Mutating a nanobody against ferrous iron transport protein A

The target was ferrous iron transport protein A from Pseudomonadota: MKTTLKEFAVGDNGRVLGFQGGGGTYRRKLLSMGITPGVALEVVRVAPLGDPVEIRVRGTSVSLRRDEAAVLEVERI

The starting nanobody was: QLQLVESGGGLVQAGGSMRLSCAASRNDGILFMGWHRQAPGKQRELVAKIGLVKIDYADSVKGRFTISRDNTKNTVYLQMNSLKVEDTAVYYCAAREFDSPGLYWGQGTQVTVSS

Folding the sequences together gives this model.
């Protein structure tokens, strides 16, 4: 089911489905970091206030601010 | 493509222990690995999953089974203690890669627990 990373806890796995509303200004940045439709990820850290969230995508860890994470459409896997 | 090879299955008495191994054909690109099982007439169910930072177990095996991973050998293990007849099933290794559309599966190994 489609959801966002705000529903994810440390250790949860997801698959990127796309970008909410096309992703706006964040789309190009997210794509350049390897966050592309079809890729699987794991949440590896969430800061105390829920921002930033750190995910592992392929061979890299990526820290996403709340507004960056909010544009990602994901499904739990 | 990624290949998974299970070993270690067989016949064991109830209350006994058994260790399963699953070797993956490569070191990189794997997000998580795990074990599923399918008993006769039942659907395949998750037993244990080991990701980058978290391990999950089915409620029915918590405290009895332990999953571990040796990344230097691309191998995941399932230590099964206090085995019950209800644990009888074909056990399948599974893995998810970052860029794959789904899970890769092994051929399965039979575990039979006799009373």
């Amino acid at each position: 089911m489609k959801t966002t990373l705000k529903e994810f806890a440390v250790g949860d796995n997801g698959r990127v489905l796309g970008f909410q509303g096309g992703g706006g200004t964040y789309r190009r940045k997210l794509l350049s970091m390897g966050i592309t439709p079809g890729v699987a990820l794991e949440v590896v850290r969430v800061a105390p206030l829920g921002d930033p969230v750190e995910i592992r995508v392929r061979g890299t860890s990526v820290s996403l601010r709340r507004d960056e994470a909010a544009v990602l459409e994901v499904e739990r896997i | 493509q990624l290949q998974l090879v299970e070993s270690g299955g067989g016949l064991v008495q109830a209350g006994g222990s058994m260790r399963l191994s699953c070797a993956a054909s490569r070191n990189d690109g794997i997000l998580f690995m795990g074990w599923h099982r399918q008993a006769p007439g039942k659907q395949r169910e998750l037993v244990a999953k080991i990701g980058l930072v978290k391990i999950d177990y089915a409620d029915s095996v918590k405290g009895r089974f332990t999953i571990s991973r040796d990344n230097t050998k691309n191998t995941v293990y399932l230590q099964m203690n206090s085995l019950k007849v209800e644990d009888t099933a074909v056990y399948y290794c599974a893995a998810r890669e970052f860029d794959s559309p789904g899970l890769y599966w092994g051929q399965g190994t039979q575990v039979t627990v006799s009373s």

All structures and binding effects described here are computed predictions, not experimental findings.

The first round made the mutation F98H in the binder's CDR3 (residues are numbered sequentially along each chain). All told, the variant was predicted to bind the target far more weakly. F98 had formed a backbone-to-backbone hydrogen bond with target A40 and rested against target R56, V57 and R58. With histidine, no reliable complex emerged. Histidine has the same backbone groups, so its smaller, more polar ring was the likely cause. The starting design remained the parent sequence, the best design so far and the basis for the next round.

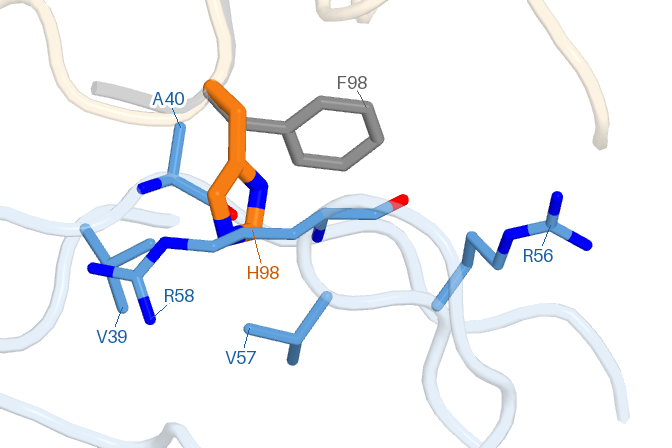
F98H laid onto the earlier design's pose near target A40, R56, V57 and R58, with the old side chain gray, the new one orange and target residues blue. Here and below, any dashes link polar atoms that lie close in one sampled model; the text follows the consensus of the predictions, so the two can differ.

The second round made R96Y, also in CDR3. The variant was modelled as associating with the target more readily than the parent sequence. R96 had touched target I77 but held its positive charge close to that of target R15. Tyrosine kept the I77 contact, lay against target A40 and R15, and formed a hydrogen bond with R15. Binder F98 also gained packing against A40, and the backbone of binder S100 bonded to R15. Replacing a repulsive charge with a neutral ring probably helped, and R96Y was carried forward.

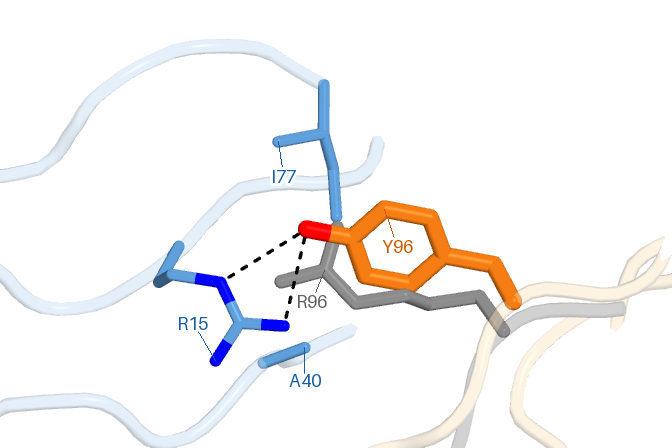
R96Y beside target R15, A40 and I77.

The third round combined L52H in CDR2 with Y96W. Compared with the parent sequence, the pair produced much looser predicted binding. H52 preserved leucine's contacts with target E42 and R56 and added hydrogen bonds to both. W96, however, retained only target I77, losing R15 and A40. Binder S100 also lost its bond to R15, while binder F32 reached I77. The new hydrogen bonds evidently did not offset the costs, but neither mutation could be blamed alone. Both were dropped.

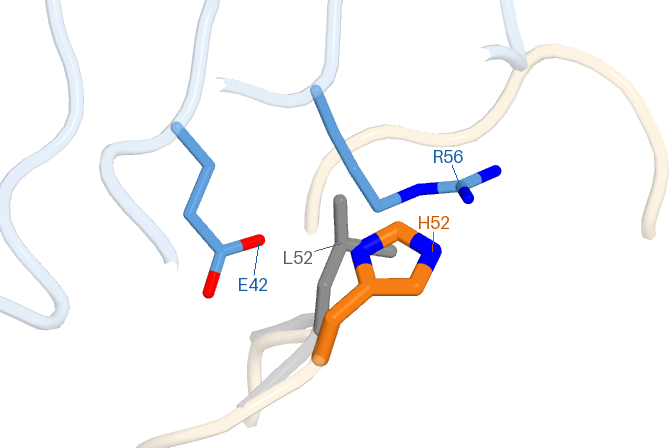
L52H beside target E42 and R56.

The fourth round paired V53F and K54I in CDR2. Bearing these mutations, the binder was predicted to bind far less strongly. V53 had made a backbone hydrogen bond to target E42 and touched target V44, while K54 had lain against target G11. The variant could not be placed on the target with confidence. Added bulk at 53, lost charge at 54, or both might have been responsible, and neither mutation was kept.

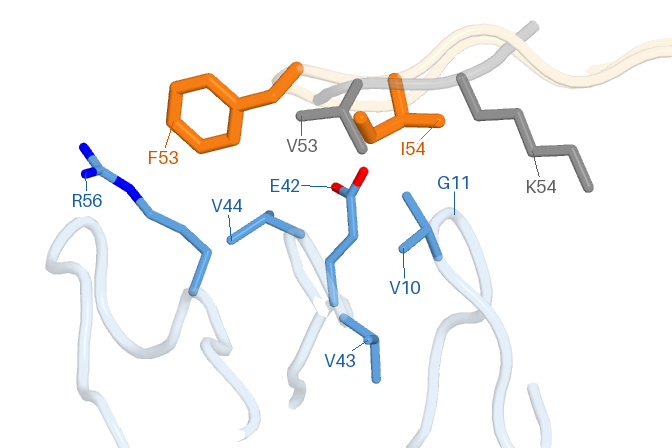
V53F and K54I near target V10, G11, E42 and V44.

The fifth round made F98Y, which left the computed stability of the complex about the same. Tyrosine retained the backbone bond to target A40 and the packing along target R56, V57 and R58. It no longer packed against A40, while binder F32 picked up target I77. The site appeared to accept either six-membered aromatic ring, and the parent sequence stayed as it was.

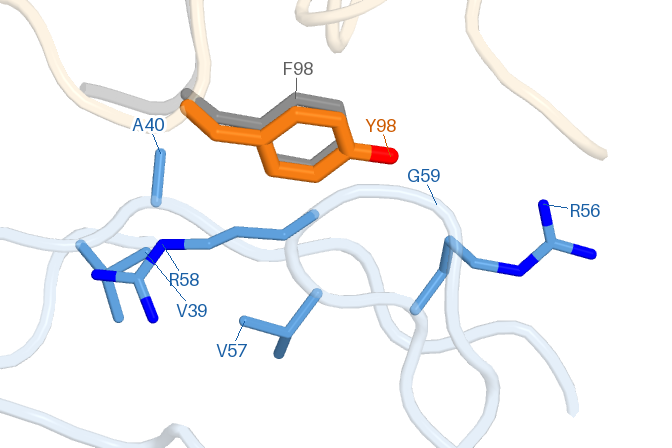
F98Y beside target A40 and the stretch from R56 to G59.

The sixth round combined K54R with F98Y. Judged against the parent sequence, the predicted effect on binding was an improvement. Where lysine had only touched target G11, arginine also formed a salt bridge with target D12 and a hydrogen bond to the backbone of target V10. Y98 bonded to the backbone of target G59, and binder F32 met target I77, although Y96 lost its packing and S100 its bond with target R15. Because F98Y alone had been neutral, the gain probably came from K54R, at least in the presence of Y98. Arginine's long reach and broad charged group suit a site offering both a carboxylate and a backbone partner. Both mutations joined R96Y in the parent sequence.

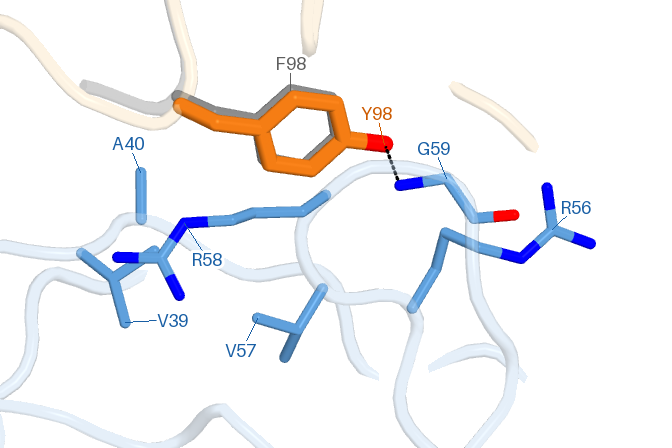
F98Y with target A40, R56, V57, R58 and G59.

The seventh round made L103F in CDR3. Overall, the variant was expected to bind about as strongly as the parent sequence. Neither side chain made a lasting contact with the target, which plausibly explained the indifference. Binder L31 slipped away from target N13 at no evident cost. The mutation was not retained.

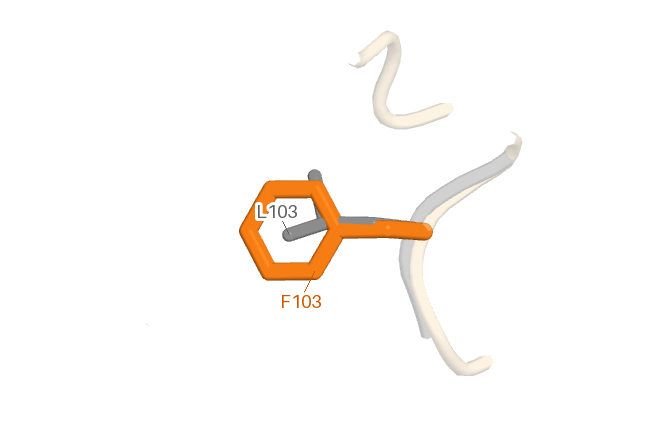
L103F, with no target residue close enough to be drawn.

The eighth round made L31P in CDR1. This variant was predicted to associate much less readily than the parent sequence. L31 had nestled against target N13, A40 and L41, all in strands, and the proline variant had no dependable binding mode. Proline lacks leucine's reach and restricts the backbone, so it may have both removed packing and distorted the loop. L31 was kept.

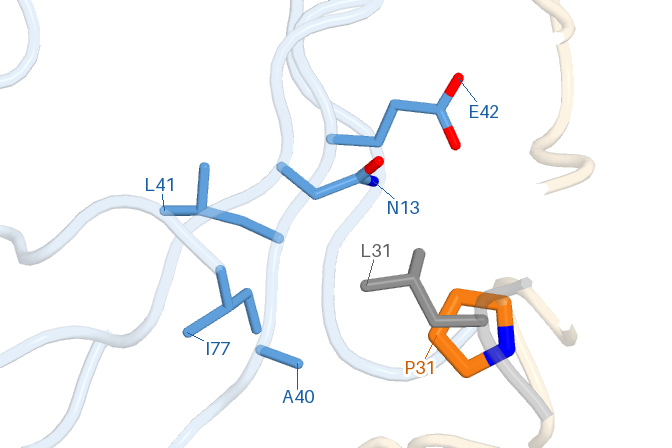
L31P near target N13, A40 and L41.

The ninth round made L52D, which produced far looser modelled binding than the parent sequence. Leucine had lain across target E42, V44 and R56. Aspartate kept the backbone bond to E42 and formed a salt bridge with R56, but gave up the packing and brought a negative charge close to E42. In CDR3, Y98 traded packing against target R56 for G59, and D99 stopped packing against target R58. The salt bridge apparently could not repay the repulsion and lost nonpolar contact, and the mutation was discarded.

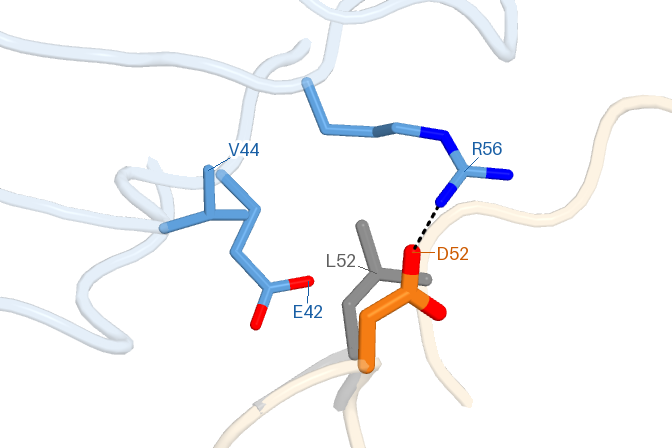
L52D beside target E42, V44 and R56.

The tenth round made R54E. With this mutation, the binder was computed to hold the target much less strongly. R54 had engaged target V10, G11 and D12, whereas the glutamate variant gave no trustworthy complex. Reversing the charge presumably turned attraction to D12 into repulsion and removed the hydrogen bond donor for the V10 backbone. Arginine stayed.

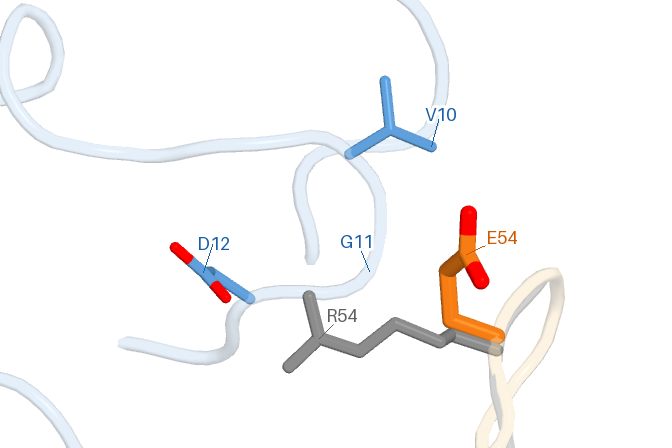
R54E near target V10, G11 and D12.

The eleventh round made Y98N, which was predicted to destabilize the complex. Asparagine kept the backbone bond to target A40 and still touched target R58, but lost the packing against R56 and V57 and the bond to G59. Packing also disappeared between binder L31 and target N13, and between binder D99 and target R58. The backbone bond thus seemed to need the support of a large ring lying along the neighboring target surface. Y98 was retained.

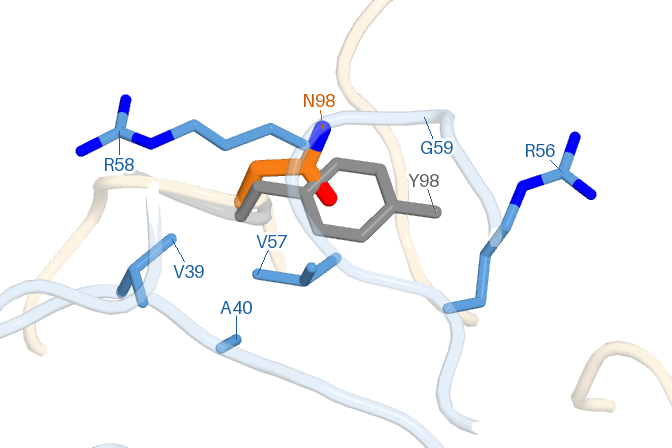
Y98N beside target A40, R56, V57, R58 and G59.

The twelfth round made R54H. Relative to the parent sequence, the effect on predicted binding was a large reduction. No convincing arrangement replaced the one in which arginine had met target V10, G11 and D12. Histidine is shorter and mostly uncharged at neutral pH, which suggested that avoiding a negative charge was not enough: the position favored a long, positive side chain. The parent sequence was unchanged.

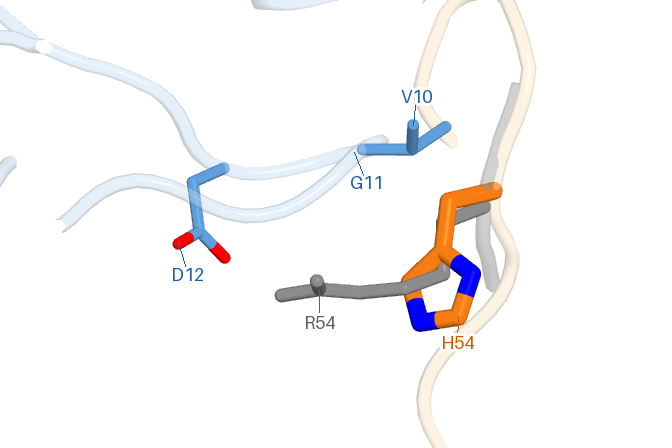
R54H near target V10, G11 and D12.

The thirteenth round made F32M in CDR1. All told, the variant bound far more weakly in the prediction. Phenylalanine had pressed against target N13 and I77, while methionine only grazed N13. Binder L31 lost its packing and binder K49 its hydrogen bond with that same residue, and Y98 exchanged its bond to target G59 for simple packing. Renewed contacts from binder Y96 and S100 to target R15 did not compensate. The rigid ring may have organized the interface around N13 in a way that a flexible chain could not, and F32 stayed.

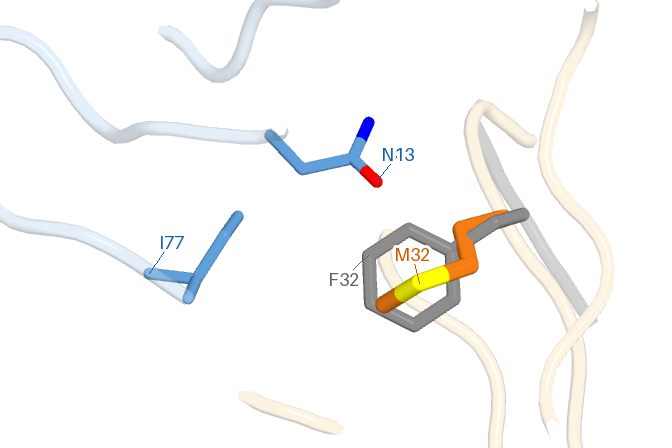
F32M beside target N13 and I77.

The fourteenth round made V53M. The variant was expected to associate about as readily as the parent sequence. Methionine preserved valine's backbone bond to target E42 and its contact with target V44, and also reached target V10. Meanwhile, binder Y98 lost its packing against target R56. The gain and loss may have cancelled, and valine was kept.

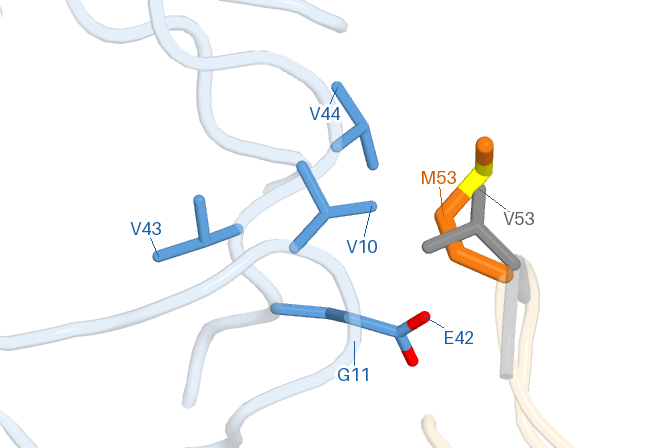
V53M near target V10, E42 and V44.

The fifteenth round made S100G in CDR3. Compared with the parent sequence, it produced tighter predicted binding. Neither serine nor glycine was in steady contact with the target here. Binder Y98 now packed against target G59 instead of bonding to its backbone, and binder L31 left target N13. These shifts did not explain the gain, though glycine's backbone freedom might have let the loop settle more comfortably. S100G entered the parent sequence.

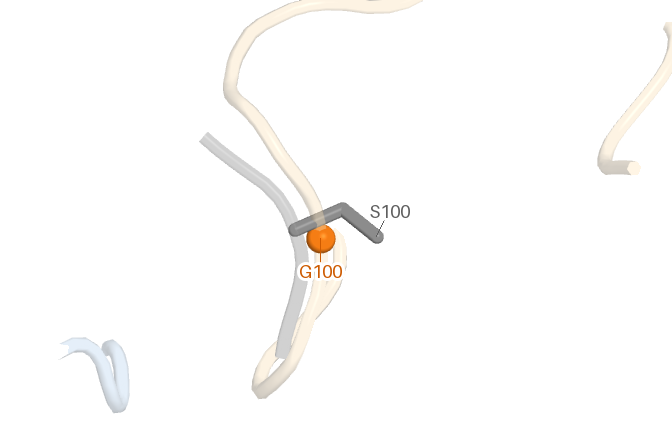
S100G, with no target residue near enough to be drawn.

The sixteenth round made L31K. Carrying this mutation, the binder was predicted to bind much less strongly. Leucine had covered target A40 and L41, and the lysine variant found no well-defined position on the target. Both target residues are nonpolar, so placing a charge against them was probably costly. The mutation was dropped.

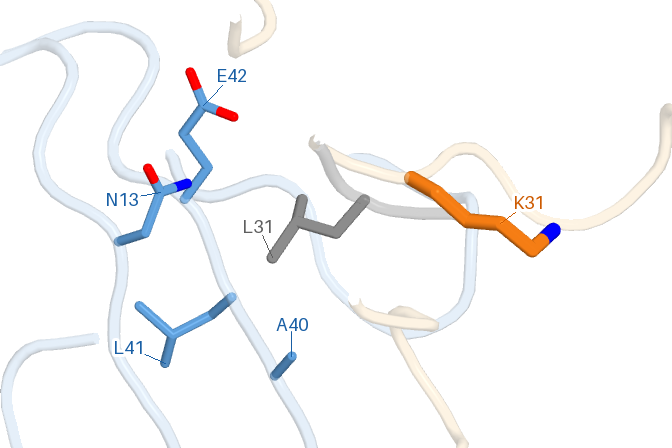
L31K near target N13, A40, L41 and E42.

The seventeenth round made G51I in CDR2, which greatly destabilized the modelled complex. Glycine had only brushed target E42, yet with isoleucine the binder's placement became uncertain. A branched side chain may have crowded the interface or altered the backbone that presented binder L52 and V53 to E42. Sparse contact did not mean that the position was free to vary, and G51 was retained.

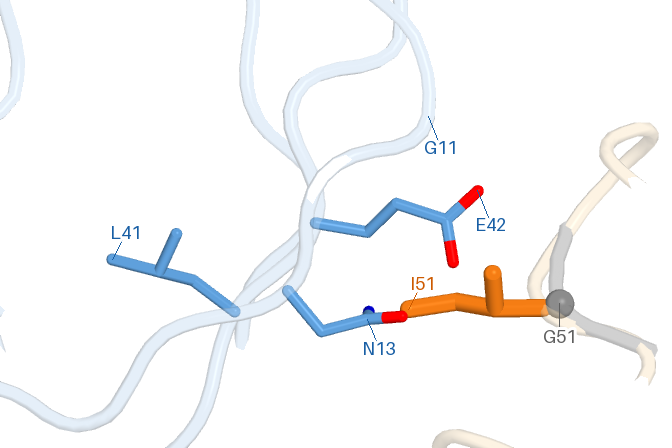
G51I laid onto the earlier design's pose near target G11, N13, L41 and E42.

The eighteenth round made V53L. Against the parent sequence, the computed effect on binding was a large reduction. Leucine kept valine's backbone bond to target E42 and its contact with target V44. However, binder L52 lost its packing against target V44 and R56, and binder Y98 also lost R56, while L31 regained target N13. Since methionine had been tolerated, albeit before S100G, size alone was an unlikely cause. Leucine's branching, farther from the backbone than valine's, may have displaced its neighbor. Valine stayed.

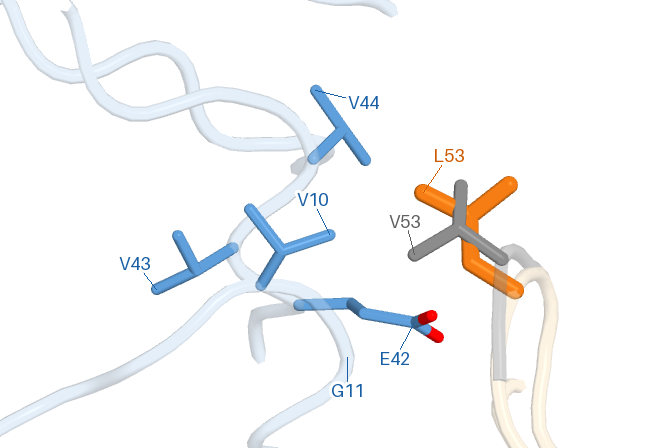
V53L near target V10, E42 and V44.

The best design was therefore that of the fifteenth round, carrying K54R, R96Y, F98Y and S100G. It was predicted to bind far better than the starting nanobody, with a confidently modelled interface. Its sequence was: QLQLVESGGGLVQAGGSMRLSCAASRNDGILFMGWHRQAPGKQRELVAKIGLVRIDYADSVKGRFTISRDNTKNTVYLQMNSLKVEDTAVYYCAAYEYDGPGLYWGQGTQVTVSS

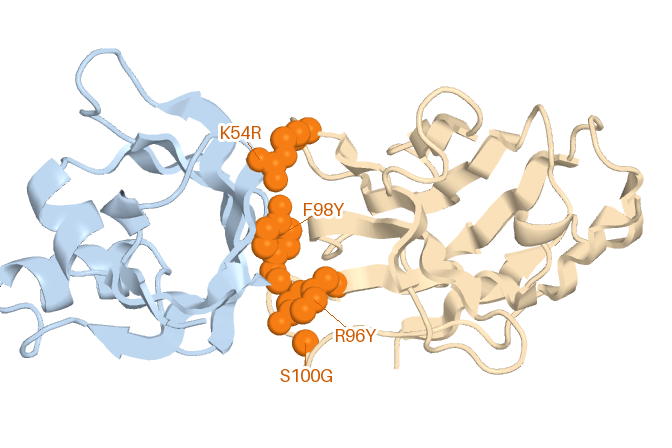
The whole final complex, with the target pale blue, the binder pale orange and the side chains that differ from the start shown as orange spheres.

The predictions favored a binder that hydrogen bonded to the target's strands through its backbone, from positions 52 and 53 to target E42 and from 98 to target A40, and surrounded those bonds with well-fitted packing. In CDR1, this meant leucine at 31 against target A40 and L41, and phenylalanine at 32 against target N13 and I77. In CDR2, it meant glycine at 51, leucine at 52 across target E42, V44 and R56, and valine at 53, with methionine tolerated. In CDR3, it meant a neutral tyrosine at 96 against target A40 and I77, tyrosine or phenylalanine at 98 along target R56 to R58, and glycine at 100.

Among polar contacts, the predictions favored a long, positive side chain at 54, preferably arginine, facing target D12. Binder K49 bonded to target N13 and the I77 backbone, and binder D99 paired with target R58, though neither position was varied. The predictions argued against like charges near target D12, R15 or E42, proline or lysine at 31, a flexible replacement for the ring at 32, bulk at 51, leucine at 53, and smaller polar side chains at 98.